# Tuning a minibinder against O-acetyl-ADP-ribose deacetylase

A tyrosine flanked by a valine and a histidine marks one surface loop of our target, O-acetyl-ADP-ribose deacetylase. Together with neighboring loops, one of them rich in glycine, it forms the site for a 70-residue helical minibinder.

Target sequence: MSKIQIDLGDITRLDCDAIVNAANKTLLGGGGVDGAIHRAAGHELLNECRTLGGCNTGEAKITKGYKLKAKYVIHTVGPIYSGKDSDATNLANCYKNSLDLAKKYDVHSIAFPAISTGVYHYPLEDATKIAIATVDTWLKNNSDYDMTIIYSCFDTKTYNMYKAYLKL

Starting binder: QDYDRFDPADFDPAERELGRAIERARRRGLKSPDDRRLFDLAVAALQAWNPAEFQRRVRETRRLARRMSR

Predicted structure:
Amino acid sequence: MSKIQIDLGDITRLDCDAIVNAANKTLLGGGGVDGAIHRAAGHELLNECRTLGGCNTGEAKITKGYKLKAKYVIHTVGPIYSGKDSDATNLANCYKNSLDLAKKYDVHSIAFPAISTGVYHYPLEDATKIAIATVDTWLKNNSDYDMTIIYSCFDTKTYNMYKAYLKL
Amino acid sequence: QDYDRFDPADFDPAERELGRAIERARRRGLKSPDDRRLFDLAVAALQAWNPAEFQRRVRETRRLARRMSR
């Protein structure tokens, strides 16, 4: 039976099958949650990421978790907010494609950061609605597959936004 | 060593600078040629496919931002 949770804290410490990295197109690290994941996983993560050839906006790629408790990292590249309709489609695809990869790798628990809401400046409320709607649709379409969803929020502003829309 | 200190909002200074440029231009409605160019340069930097392209685009964005603040 699938389950949805909100966590206020550090995504790199979560003991789940996969954590999602809000990455840039290079997949070679950056700041924010991306930097935190690379620091916690150790430099072997960067070495594997070098073999992937980057990642397009809206797409996702999977690596081992190395020193993380999580078995895998799913790297996805969110849109840079411009106000175009394609931004919403690309953001939704981050969640859908990450979940599709997670299922392919027998993942039954996955943690998502708030994708694109940092330096990519996606408005938090709009991004939260897209995240929740896309995940809910995926769970409905994959109802025969048990998946625990953790929305990992690093601050109270993000946590309260998810809580308001998730009815928890 | 302080390996265990962690702040998931701790973006690279260059990344934060690019994000501010994007938000500034967008909030102004992308009406001026300078705002449109600043937005495009900062987006190109954040969408770079390799570190050398990233650094080059950061330098271009910084040069324009300095001219705009005079």

The structures and binding effects described here are plausible, but all are computed rather than measured. Each variant changes the binder and is compared with the reference, the best design so far.

## 1. L46Y and Q47N

In the binder's second helix, Leu46 rests against target Ile80 and Tyr120, and Gln47 against Lys25 and Ile80. Predicted affinity is lower with both changed. The variant cannot be placed reliably; tyrosine may be too bulky, or asparagine too short.

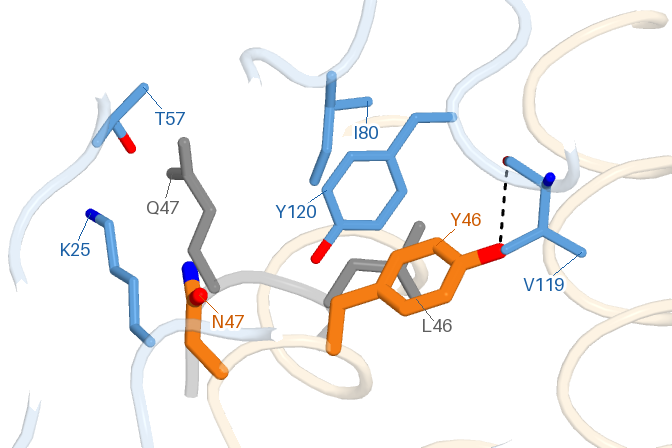
L46Y and Q47N, with old side chains gray, new ones orange, and target residues including Lys25, Ile80 and Tyr120 blue. Here and below, any dashes link polar atoms that lie close in one sampled model; the text counts only contacts that most of the models share.

## 2. L46G

This change removes only the leucine side chain that meets target Ile80 and Tyr120. It is computed to be unfavorable. No dependable pose emerges, but glycine probably costs both hydrophobic contact and helix stability.

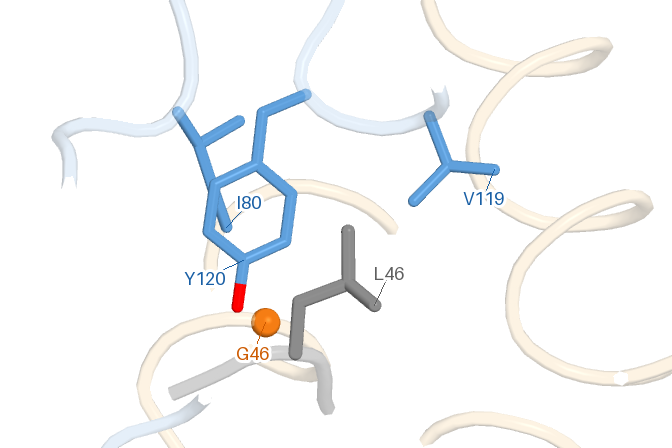
L46G beside target Ile80, Val119 and Tyr120.

## 3. G19L and N50H

Binder Gly19, in the first helix, hydrogen-bonds through its backbone to target His121, while loop residue Asn50 grazes target Thr26. The variant is inferior by the score, and its placement is uncertain. Leucine might crowd the target loop, though the histidine could also be responsible.

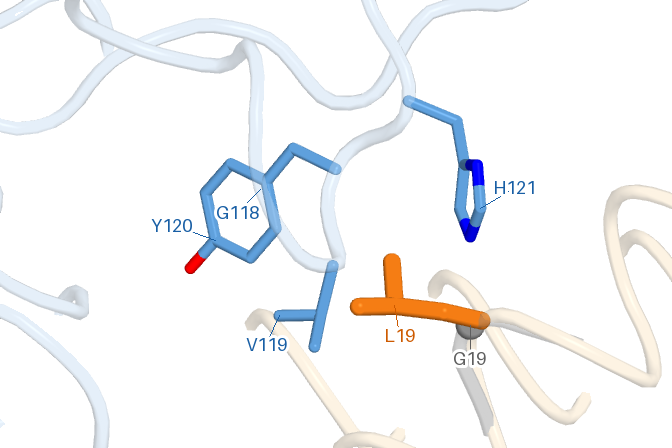
G19L, overlaid on the earlier pose, near target Val119, Tyr120 and His121.

## 4. D12M

Asp12, in a binder loop, lightly contacts target Gly31. With methionine there, predicted affinity decreases. There is no reliable pose to explain why, although losing a negative charge near target Arg39 may matter.

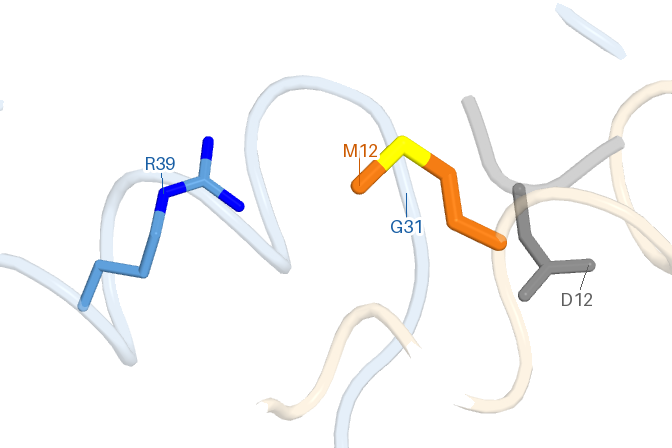
D12M near target Gly31 and Arg39.

## 5. P8L and N50T

Both changes fall in binder loops, where Pro8 lies against target Phe154 and Asn50 skims target Thr26. Predicted affinity is higher, and this variant becomes the reference. Leu8 hardly reaches Phe154 and Thr50 remains marginal, so the contacts do not explain the gain.

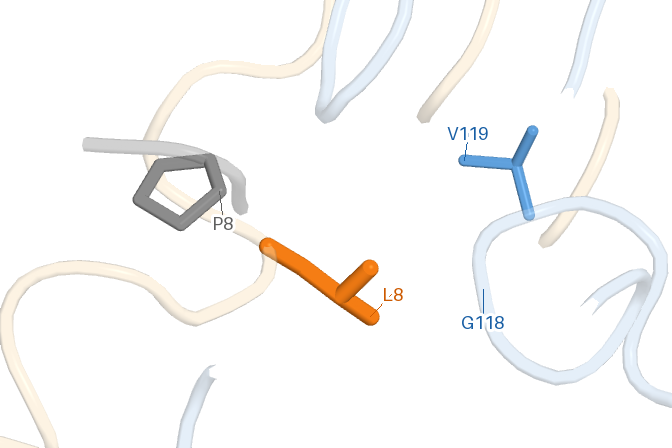
P8L near target Gly118 and Val119, with the old binder overlaid on the new pose.

## 6. F11H

The binder's loop residue Phe11 covers target Gly31, Gly32 and Val119. Histidine here is computed to be unfavorable. It contacts Gly32 and hydrogen-bonds to its backbone, which apparently does not make up for the packing lost on the other two.

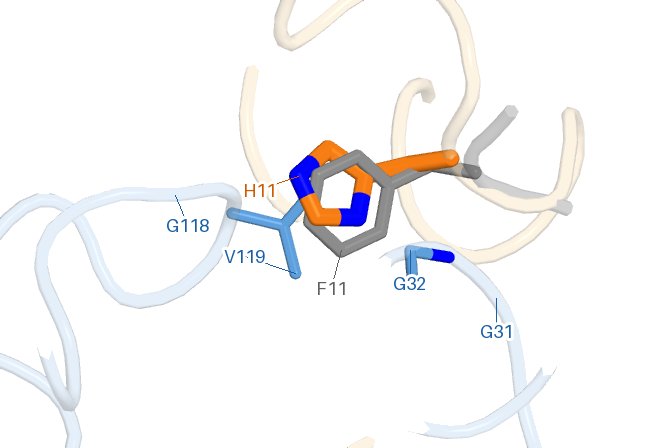
F11H beside target Gly31, Gly32 and Val119.

## 7. Y3E and L46K

Binder Tyr3, in the opening loop, leans on target Leu8, and binder Leu46 on target Ile80 and Tyr120. Predicted affinity decreases sharply, leaving no trustworthy pose. A charged lysine likely suits that hydrophobic patch poorly, but losing Tyr3 may contribute.

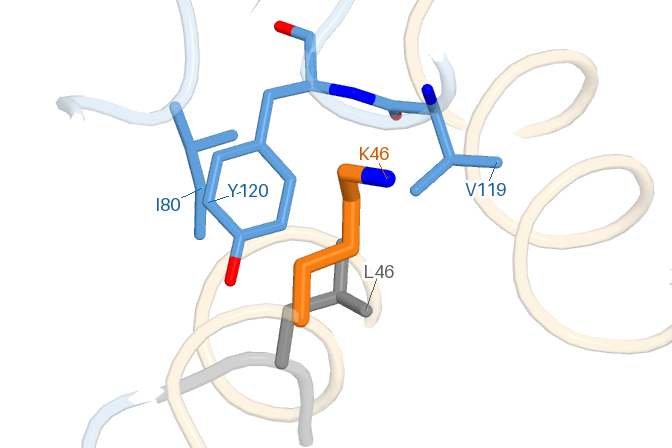
L46K, overlaid on the earlier pose, near target Ile80 and Tyr120.

## 8. D12E

This change lengthens binder Asp12, which just reaches target Gly31, while keeping its charge. Predicted affinity is about the same, so the reference stands. In a shifted pose, Glu12 meets Gly31 and forms a salt bridge with target Arg39, and binder Tyr3 finds target Arg50. Such a bridge may only repay the cost of shedding water.

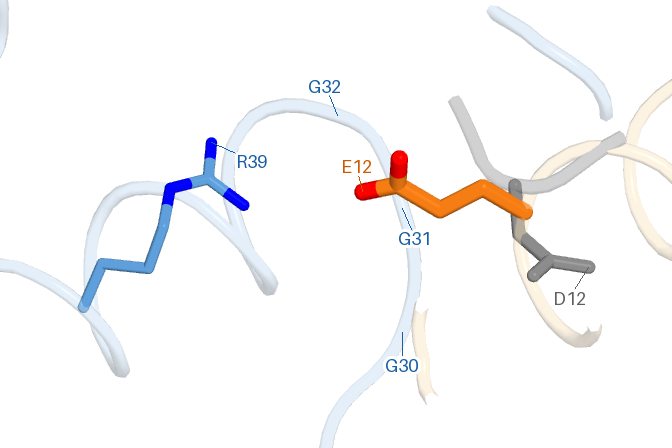
D12E near target Gly31 and Arg39.

## 9. E23L

Glu23, in the binder's first helix, sits against target His121. Predicted affinity increases with leucine, and the change is carried forward. Leu23 has the same partner, suggesting that a nonpolar side chain suits the histidine ring better than a carboxylate does.

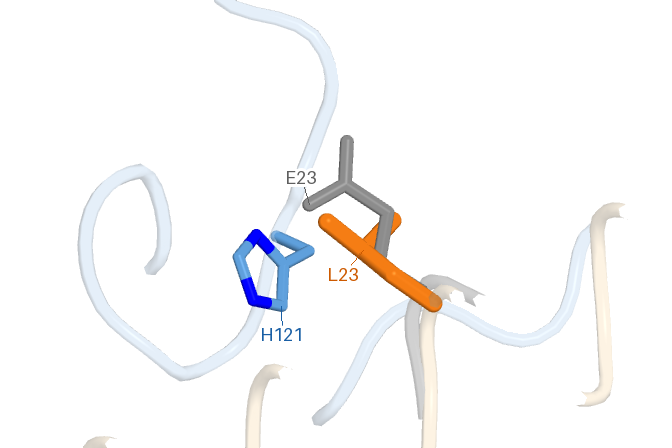
E23L beside target His121.

## 10. E15S and R26M

In the same helix, Glu15 contacts target Gly30 and hydrogen-bonds to the Gly31 backbone, while Arg26 lies along target Tyr81 and bonds to its backbone. The variant is far inferior by the score. Its pose is unresolved, but both bonds are probably lost: serine is short, and methionine's side chain has no donor.

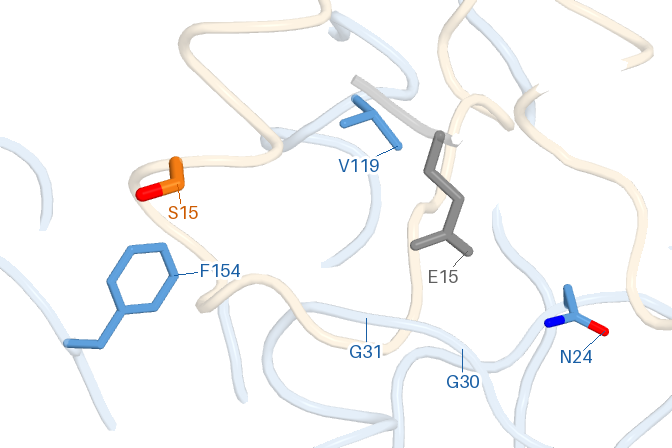
E15S, overlaid on the earlier pose, near target Asn24, Gly30 and Gly31.

## 11. D12G and P51I

Binder Asp12 brushes target Gly31, and Pro51, in the binder's third helix, rests on target Leu28. Together the changes are computed to be unfavorable. Ile51 keeps Leu28 and Gly12 stays peripheral, but the pose shifts. Binder Phe11 trades target Gly31, Gly32 and Val119 for Gly29 and Gly30, and binder Glu15 bonds to target Asn24. Altered backbone flexibility at either position could be the cause.

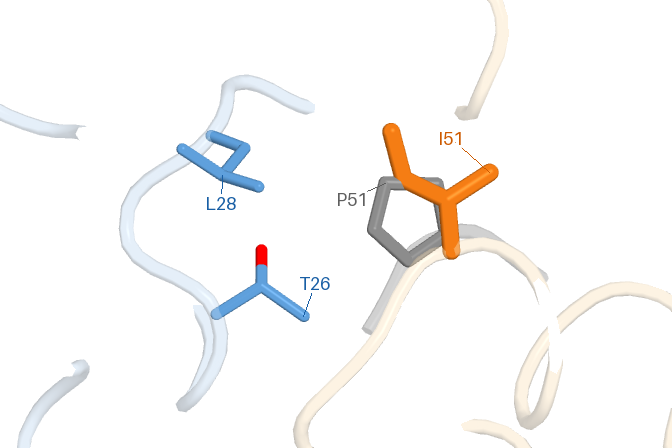
P51I beside target Thr26 and Leu28.

## 12. E15I and F39N

Binder Glu15 bonds to the target's Gly31 backbone, and Phe39, in the second helix, presses on target Ser82. Predicted affinity is much lower after these changes. Ile15 contacts target Gly30 and Val119 without the bond, and Asn39 has no lasting partner. The binder shifts, gaining contacts through its Asp12 and Ile22 but losing its Phe11 packing. Either change could drive the drop.

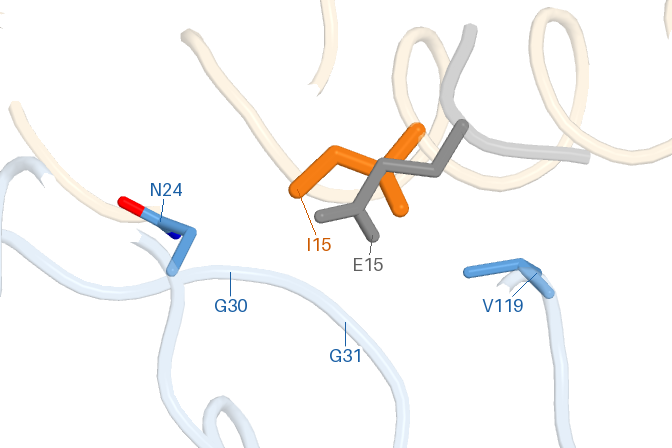
E15I near target Gly30, Gly31 and Val119.

## 13. F11Q and R16V

Binder Phe11 spans target Gly31, Gly32, Gly118 and Val119, while Arg16, in the first helix, only grazes Val119. The variant is superior by the score and becomes the reference. Both new side chains touch the target lightly, and binder Glu15 loses its packing on target Gly30. These contacts offer no explanation, and neither change can be credited alone.

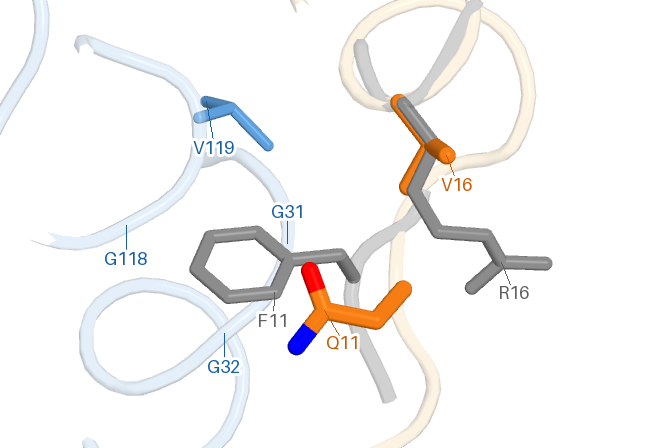
F11Q and R16V near target Gly31, Gly32, Gly118 and Val119.

## 14. V16D and P51V

Binder Val16 sits at the edge of target Val119, and binder Pro51 against target Leu28. This pair is computed to be strongly unfavorable. Asp16 stays marginal and Val51 scarcely reaches Leu28, although a shift brings binder Glu15 onto target Gly30 and binder Ile22 onto target His121. Aspartate may destabilize the first helix, or the proline may be needed to position the third.

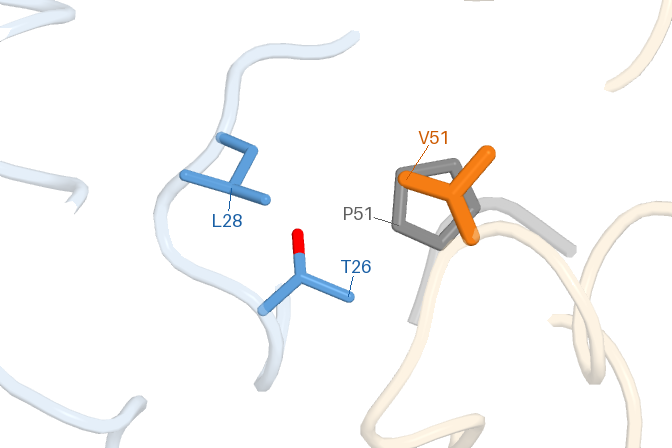
P51V beside target Thr26 and Leu28.

## 15. W49I

From a binder loop, Trp49 spreads across target Lys25, Gly54, Cys55 and Asn56. Predicted affinity decreases with isoleucine. Only the Lys25 contact survives, presumably because a compact side chain cannot match the indole ring's reach.

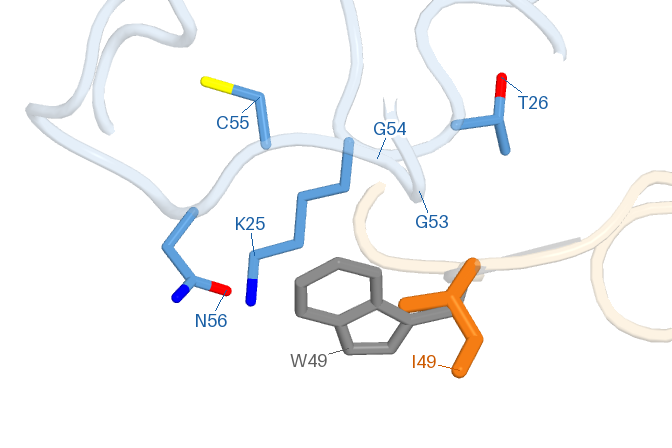
W49I near target Lys25, Gly54, Cys55 and Asn56.

## 16. Q11M and D12E

Binder Gln11 makes glancing contact with target Gly31, Gly32 and Val119, and its neighbor Asp12 with Gly31. The variant is inferior by the score. Glu12 again bridges to target Arg39, and Met11 drifts toward target Asn24, Gly29 and Gly30. In the shifted pose, binder Leu8 and Glu15 gain contacts, but binder Phe6 leaves target Phe154, which may outweigh them.

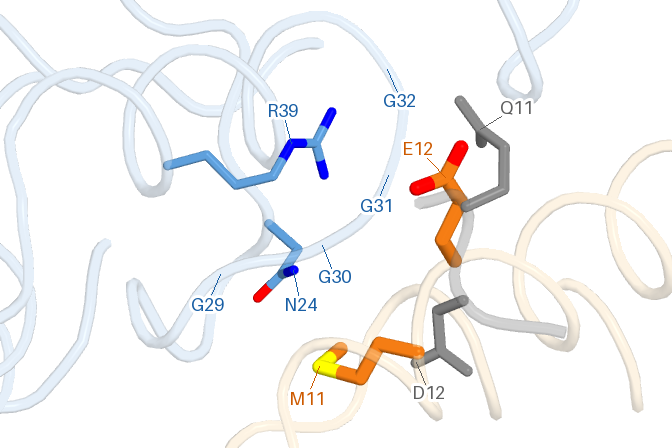
Q11M and D12E near target Gly30, Gly31 and Arg39, with the old binder overlaid on the new pose.

## 17. Q11M

Here only binder Gln11 changes, at its loose contact with target Gly31, Gly32 and Val119. Predicted affinity is essentially unchanged, and the reference stays. Met11 settles against Gly32. Since methionine alone is tolerated, the previous loss likely involves Glu12, either in this background or in combination with Met11.

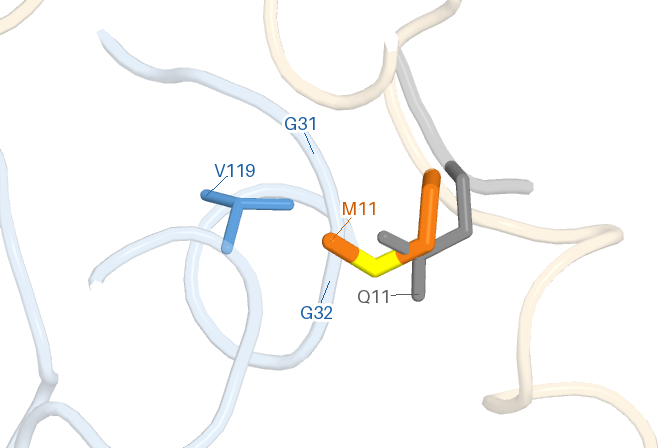
Q11M beside target Gly31, Gly32 and Val119.

## What this target wants

The best design is variant 13, which carries P8L, F11Q, R16V, E23L and N50T. Its predicted affinity is far higher than the starting binder's, and its interface is modelled with confidence.

Final binder: QDYDRFDLADQDPAEVELGRAILRARRRGLKSPDDRRLFDLAVAALQAWTPAEFQRRVRETRRLARRMSR

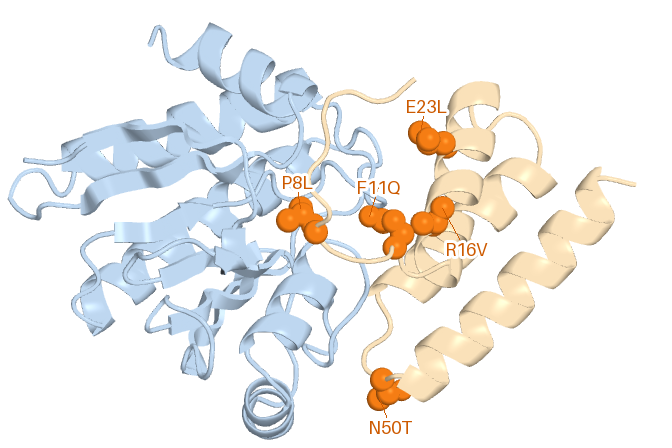
The final complex, with the target pale blue, the binder pale orange and the changed side chains as orange spheres.

The predictions favor nonpolar side chains fitted to the target's loops: leucine at binder position 46 against Ile80 and Tyr120, leucine at 23 against His121, and a broad tryptophan at 49 reaching from Lys25 to Asn56. Binder Phe6 on target Phe154 and binder Val43 on target Ile80 add packing, though neither is varied.

They also favor keeping binder Glu15 for its bond to the target's Gly31 backbone, along with the binder's small Gly19, long Arg26, aromatic Phe39, polar Gln47 and rigid Pro51. That evidence is less direct, since each is changed only in a pair. Binder position 11 accepts glutamine or methionine.

The computed results argue against glycine at binder position 46, and probably tyrosine or lysine there too, as well as histidine at 11, methionine at 12 and isoleucine at 49. A salt bridge to target Arg39 brings no predicted gain, so an extra contact alone is a poor reason to keep a change.